Changes to a nanobody directed at an HPt domain

The target was an HPt (histidine-containing phosphotransfer) domain-containing protein from Oligoflexales.

Target sequence: MSVAVRKEQFEDHPILDAAKLQSIKDLADGDDEFFSELTDLFFERAPLLLGEMQSSLSEADAGKFERSSHALKGTSGNLGAMKMMKICEELETMGRNNSLDGAQDLLDELQQIYPLTEKELKDHWL

Starting nanobody, numbered sequentially rather than by an antibody scheme: QVQLVESGGGLVQVGGSLRLSCVVSGSVDDPLMMGWYRQAPGKRREMVADIFSDGGPAYAGSVKGRFTISRDNAKKTSYLQMNNVKPEDTGVYYCRLLYEKFYWGQGTQVTVSS

Co-folded model of the target and the binder:
């Protein structure tokens, strides 16, 4: 089963990787404060980076768009937010290639996915 | 034992600049995140900036364009360059580290005066 960098392939990625999240909680050995601090860091960073991605796209600043997409990709991957991470990976590639056609549609999708990710974390993991 | 030591705080005039440093001691290699938070009197501690080992920096909206965070992994140091400071930047600045867990420094006072 190959995963392609296309809109269809994003459907195959879960909003959250449960195995990754469980391994983080196991590493914390029941330290709920650590896990909640880690998710708080994600809730702090993600909106700021989404805002940076939107402003850089509106300014047609492909370099800034690439860098902010890369940052959100890393932040998402660290918490197992796989759907966000994969969308950010595509957006990063668009910025790197200075080819922003279609980037607004993907960014709009990413902005719709973020509150679902936040809700899933809060409802099932916190 | 992991310790975070801030330096560079002090009195600075509105519109001026200040550079904060945070040195990490102990057995730490390539921490996931180094960051700066601040707390003004009567307010809760808030994020100012952070930088991840494999991601770019992120900034609070109130400091974006004025402050720059950087890290030097060889020196185990993070820096916060504060330019064009404003009265609302006054507070205690805390270094934060994410390694196997979160660590905090003891804080350094920044006071912006007119």
């Amino acid at each position: 089963m190959s995963v392609a960098v296309r809109k269809e392939q994003f459907e195959d990625h879960p909003i959250l990787d449960a195995a990754k999240l469980q391994s983080i909680k196991d590493l914390a050995d029941g330290d709920d404060e650590f896990f909640s601090e880690l998710t708080d860091l994600f809730f702090e960073r993600a909106p700021l980076l989404l805002g940076e991605m939107q402003s850089s796209l509106s300014e047609a600043d492909a370099g800034k768009f690439e860098r902010s997409s890369h940052a959100l990709k890393g932040t998402s991957g660290n918490l197992g937010a796989m759907k966000m991470m994969k969308i950010c990976e595509e957006l990063e590639t668009m910025g790197r290639n200075n080819s922003l056609d279609g980037a607004q549609d993907l960014l709009d999708e990413l902005q719709q996915i973020y509150p679902l990710t936040e809700k899933e974390l809060k409802d099932h993991w916190l | 034992q992991v310790q975070l030591v801030e330096s560079g705080g002090g009195l600075v005039q509105v519109g001026g600049s200040l550079r904060l440093s945070c040195v990490v001691s102990g057995s730490v290699d390539d921490p996931l995140m180094m960051g700066w938070y601040r707390q003004a009197p009567g307010k809760r501690r808030e994020m100012v900036a952070d930088i991840f080992s494999d991601g770019g920096p992120a900034y609070a909206g109130s400091v974006k364009g004025r402050f720059t965070i950087s890290r030097d992994n060889a020196k185990k140091t993070s820096y916060l360059q504060m330019n064009n400071v404003k009265p609302e930047d006054t507070g205690v600045y805390y270094c934060r580290l994410l390694y196997e867990k979160f660590y905090w420094g003891q804080g350094t006072q920044v006071t912006v005066s007119s």

All structures and binding outcomes described here were computed, not measured.

Step 1. F52W, P57N and Y59I changed the binder's CDR2. Phe52 had rested against target Leu41 and Arg45, while Pro57 grazed target Arg45 and Leu49, and Tyr59 grazed Leu48. With these changes, the binder was expected to bind more tightly, and it became the incumbent. Trp52 kept the same partners, Asn57 and Ile59 stayed peripheral, and framework Tyr37 and Met47 gained packing against target Glu44 and Arg45, respectively. The larger ring may have covered the site better, but no change was tested alone.

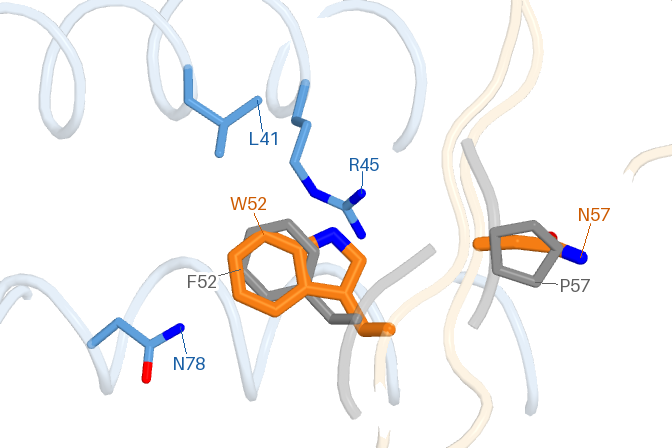
F52W and P57N near target Leu41, Arg45 and Asn78, with old side chains gray, new ones orange and target residues blue. Each close-up shows one of several predicted models, with close polar atoms joined by dashes; the description keeps to bonds found in a majority of the models.

Step 2. L32F in CDR1 accompanied W52L and G56V in CDR2. Leu32 had no stable contact, Trp52 lay against target Leu41 and Arg45, and Gly56 skimmed target Arg45, His70 and Ala71. The changes sharply lowered predicted affinity. No reliable pose emerged; losing the ring or crowding either loop could have been responsible.

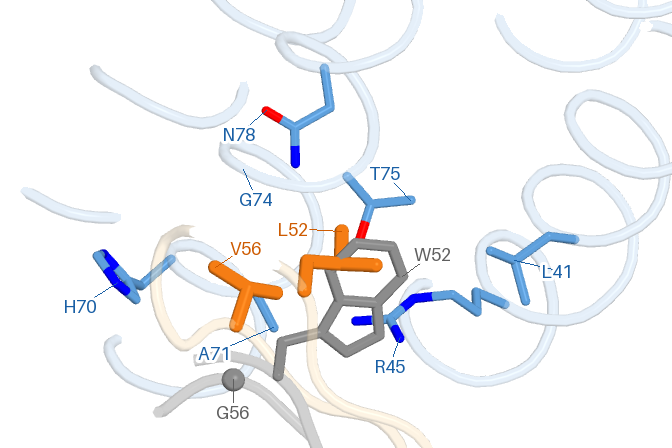
W52L and G56V near target Leu41, Arg45, His70 and Ala71.

Step 3. L32P alone replaced the CDR1 leucine, which had no lasting target partner. Relative to the incumbent, the variant greatly reduced predicted binding. It could not be placed with confidence. Lost contacts did not explain this, though proline, which restricts the backbone, may have distorted the loop.

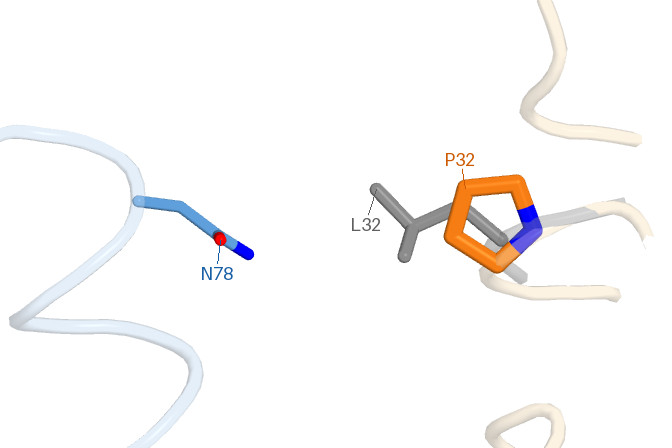
L32P near target Asn78.

Step 4. W52F, N57I and A58S altered CDR2. Trp52 had met target Leu41 and Arg45, and Ala58 sat against target Arg45 and Leu49, which Asn57 only brushed. With these changes, the binder was expected to bind far less tightly. No dependable complex was found. A hydroxyl at position 58 may have suited its largely nonpolar surroundings poorly, but its effect was not isolated.

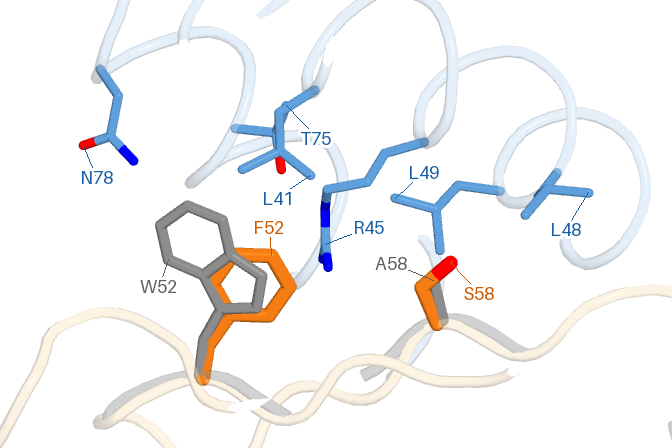
W52F and A58S near target Leu41, Arg45, Leu48 and Leu49.

Step 5. R96Y replaced the CDR3 arginine that formed a salt bridge with target Glu37. The change lowered predicted affinity steeply and left the pose uncertain. A rigid, neutral ring was probably a poor substitute for a flexible, positive side chain beside this acidic patch.

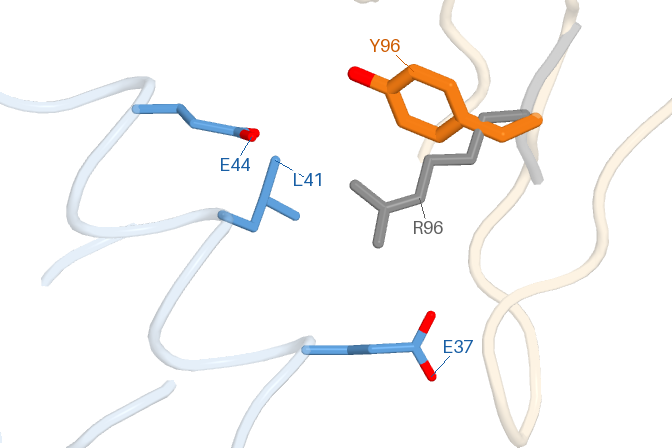
R96Y near target Glu37, Leu41 and Glu44.

Step 6. D50W, D54H and N57Q were combined in CDR2. Asp50 had formed a salt bridge with target Arg45, Asp54 had a backbone hydrogen bond with target His70, and Asn57 lightly touched target Arg45 and Leu49. Against the incumbent, modelled binding was much reduced. No trustworthy pose remained. Exchanging the arginine's charge partner for a bulky ring was a plausible cause, although the other changes could have contributed.

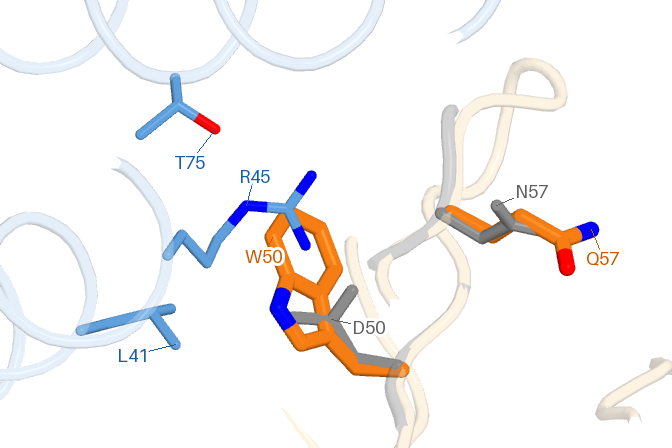
D50W and N57Q near target Leu41, Arg45 and Thr75.

Step 7. G56N added a side chain where the CDR2 glycine had only skimmed target Arg45, His70 and Ala71. With G56N, the binder was expected to bind more tightly, and it became the incumbent. Asn56 hydrogen-bonded to target Arg45 and settled against Ala71, while binder Met47 gained contact with target Glu44. These additions apparently outweighed the loss of the backbone hydrogen bond between binder Asp54 and target His70.

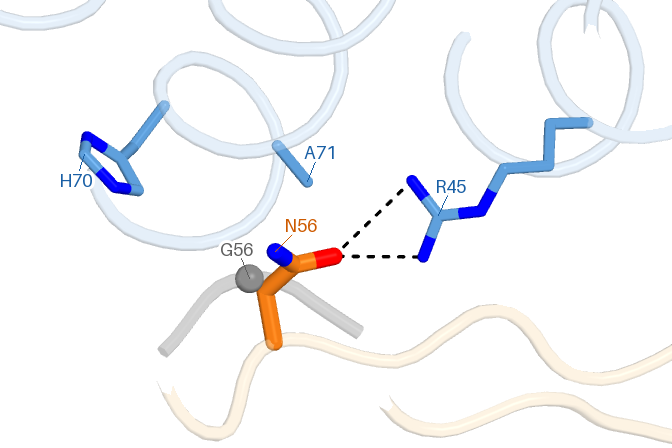
G56N near target Arg45, His70 and Ala71.

Step 8. A58L enlarged the CDR2 alanine that now sat against target Leu48 and Leu49. The change greatly lowered predicted affinity. Leu58 reached both leucines and Arg45, but binder Met47 lost its packing against target Glu44 and Arg45, as did Asp50 against Arg45. The extra bulk probably wedged neighboring parts of the interface apart.

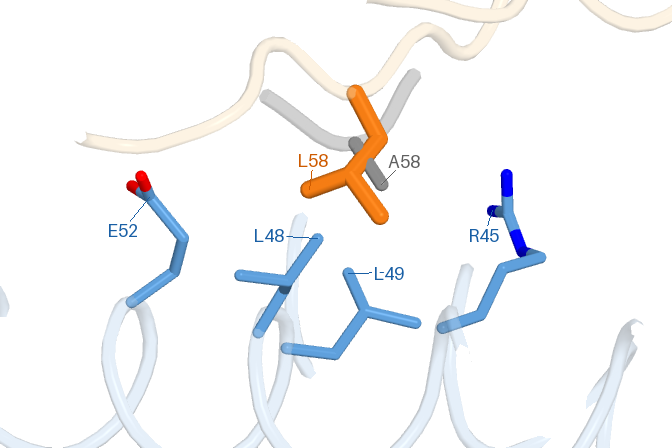
A58L near target Arg45, Leu48, Leu49 and Glu52.

Step 9. D29S in CDR1 joined N57I and A58S in CDR2. Asp29 had no stable partner, Asn57 brushed target Arg45 and Leu49, and Ala58 touched target Leu48 and Leu49. Relative to the incumbent, predicted binding fell sharply. No reliable pose was obtained. The two CDR2 changes had also appeared in step 4, which cast suspicion on the pair without distinguishing between them.

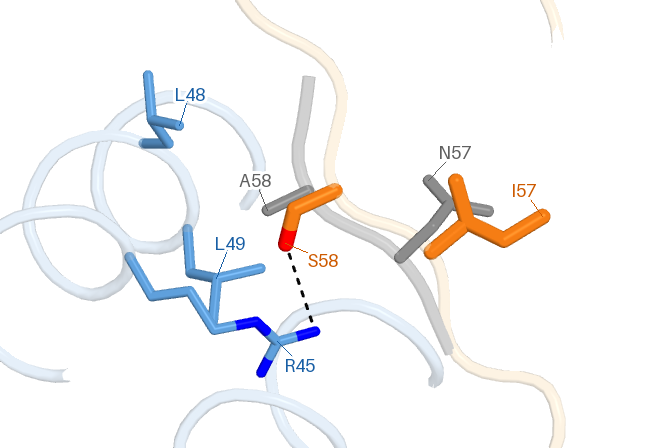
A58S and N57I near target Arg45, Leu48 and Leu49.

Step 10. W52Y and N56A in CDR2 came with R96Y in CDR3. Trp52 had covered target Leu41 and Arg45, Asn56 engaged target Arg45 and Ala71, and Arg96 now paired with both target Glu37 and Glu44. With these changes, the binder was expected to bind far less tightly. Its placement was uncertain. R96Y had been damaging alone and might have sufficed, so little could be inferred about the other two.

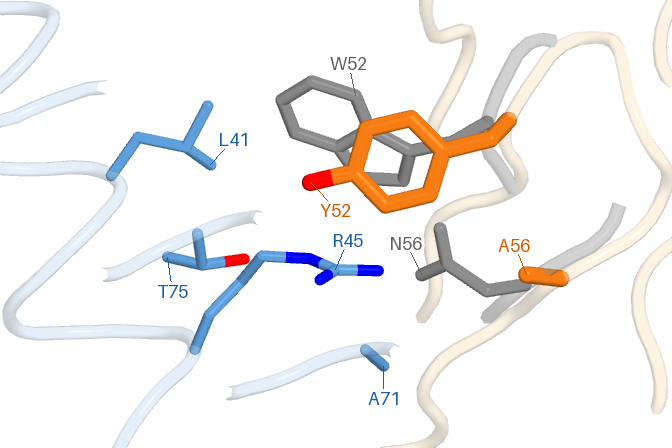
W52Y and N56A near target Leu41, Arg45 and Ala71.

Step 11. F102L removed the CDR3 ring nestled among target Phe34, Glu37, Leu38 and Leu41. The change lowered predicted affinity. The binder adopted a different pose, in which Leu102 formed a main-chain hydrogen bond with target Leu27 and lay against Ala28, Asp31 and Phe34. The broad aromatic ring had probably anchored the earlier arrangement in a way that leucine could not.

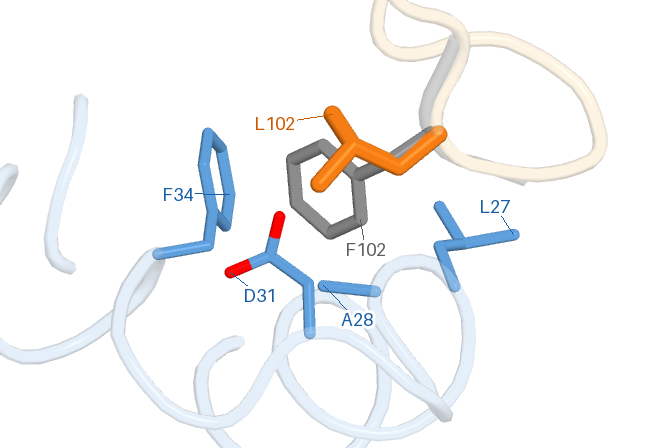
F102L near target Leu27, Ala28, Asp31 and Phe34.

Step 12. M33Y in CDR1 accompanied R96S and F102Y in CDR3. Met33 had touched target Leu41, Arg96 bridged target Glu37 and Glu44, and Phe102 occupied the target patch around Phe34 and Leu38. The variant's computed binding was far below the incumbent's. No convincing pose emerged. Lost charge and new hydroxyls at nonpolar contacts were both possible causes.

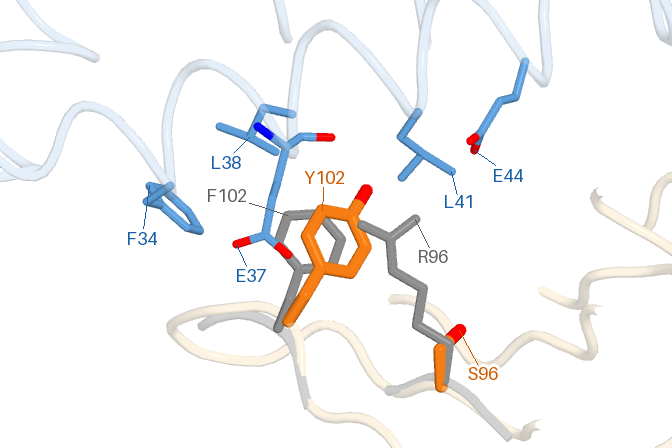
F102Y and R96S near target Phe34, Glu37, Leu38, Leu41 and Glu44.

Step 13. W52E put an acid in place of the CDR2 ring that lay across target Leu41 and Arg45. With W52E, the binder was expected to bind much less tightly. The complex could not be modelled confidently. Although glutamate can pair with arginine, this position seemed to need a broad surface against the leucine and the arginine's long side chain.

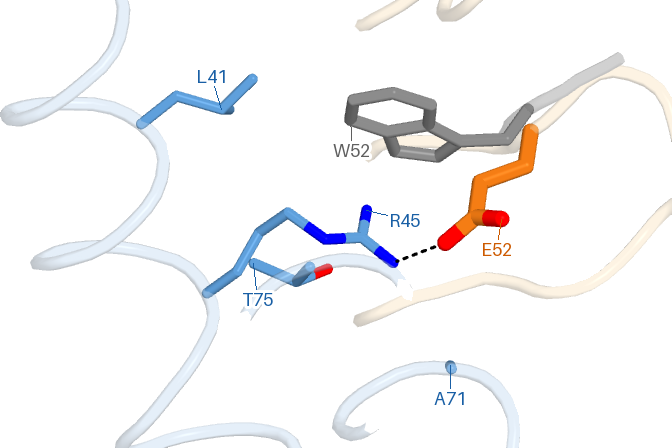
W52E near target Leu41, Arg45, Ala71 and Thr75.

Step 14. G55H in CDR2 joined R96K and E100Q in CDR3. Gly55 had no lasting contact, Arg96 formed salt bridges with target Glu37 and Glu44, and Glu100 grazed target Phe34. The changes raised predicted affinity, and all three passed into the incumbent. His55 found no stable partner, Lys96 only brushed Glu44, and Gln100 still grazed Phe34, so the new residues' contacts did not explain the gain. Keeping a positive charge while removing a negative one may have suited the acidic surface, even without the salt bridges.

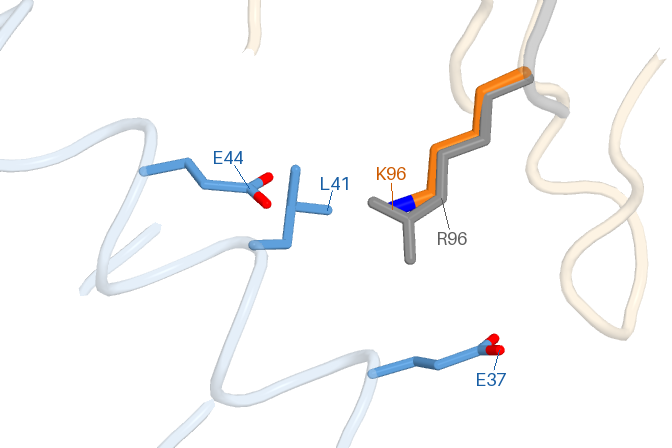
R96K near target Glu37, Leu41 and Glu44.

Step 15. D50S, D54G and A58G trimmed CDR2. Asp50 had paired with target Arg45, Asp54 now hydrogen-bonded to target His70, and Ala58 fitted against target Arg45, Leu48 and Leu49. Relative to the incumbent, the variant greatly reduced predicted binding. No dependable pose was found, perhaps because charge pairing and close packing were stripped away together while the glycines loosened the loop.

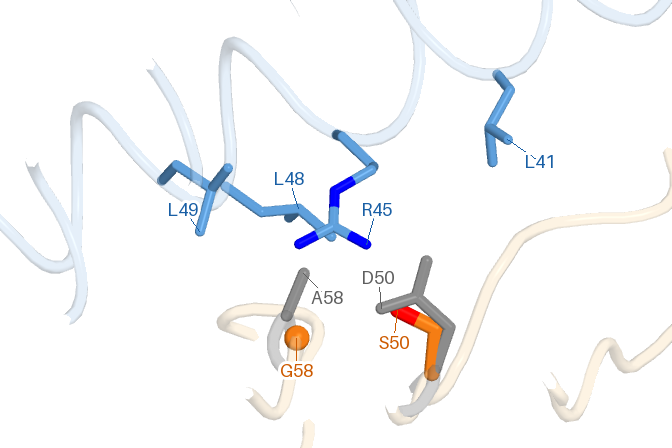
A58G and D50S near target Leu41, Arg45, Leu48 and Leu49.

Step 16. D50R, N56F and N57I changed the CDR2 residues around target Arg45. Asp50 had supplied its salt bridge, Asn56 hydrogen-bonded to it and touched target Ala71, and Asn57 brushed it and target Leu49. With these changes, the binder was expected to bind far less tightly. In a different pose, Arg50 paired with target Asp31 and Glu37 and leaned on Phe34, while Phe56 and Ile57 had no stable contacts. Repulsion between binder Arg50 and target Arg45 may have helped drive the shift.

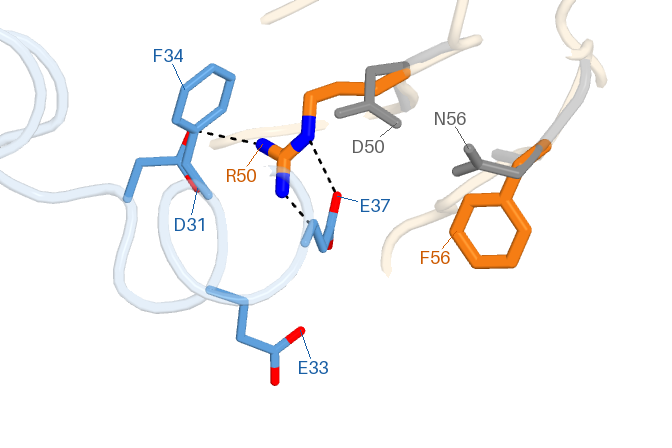
D50R and N56F, shown with target Asp31, Glu33, Phe34 and Glu37.

The best design was the incumbent from step 14, carrying F52W, G55H, G56N, P57N, Y59I, R96K and E100Q. It was predicted to bind far better than the starting nanobody, and its interface was modelled with moderate confidence.

Final sequence: QVQLVESGGGLVQVGGSLRLSCVVSGSVDDPLMMGWYRQAPGKRREMVADIWSDHNNAIAGSVKGRFTISRDNAKKTSYLQMNNVKPEDTGVYYCKLLYQKFYWGQGTQVTVSS

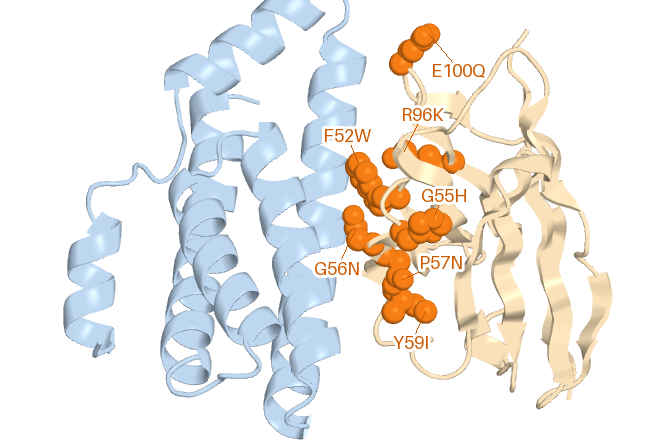
The whole final complex, with the target pale blue, the binder pale orange and side chains that differ from the start as orange spheres.

The predictions favored a binder that surrounded target Arg45 with an acid at position 50, a large aromatic ring at 52 and a hydrogen-bonding amide at 56. They preferred a small alanine at 58 against target Leu48 and Leu49, phenylalanine at 102 against target Phe34, Leu38 and Leu41, and a flexible positive side chain at 96 near the target's glutamates. Binder Met33 and Asp54 added contacts with target Leu41 and His70, respectively. Framework Tyr37, Met47 and Lys64, never varied, extended the interface along the target from Glu44 to Ser55.

The single changes that the predictions disfavored were proline at binder position 32, glutamate at 52, leucine at 58 or 102, and tyrosine at 96. Replacing Asp50 or introducing isoleucine at 57 also accompanied large predicted losses each time, although these were tried only alongside other changes.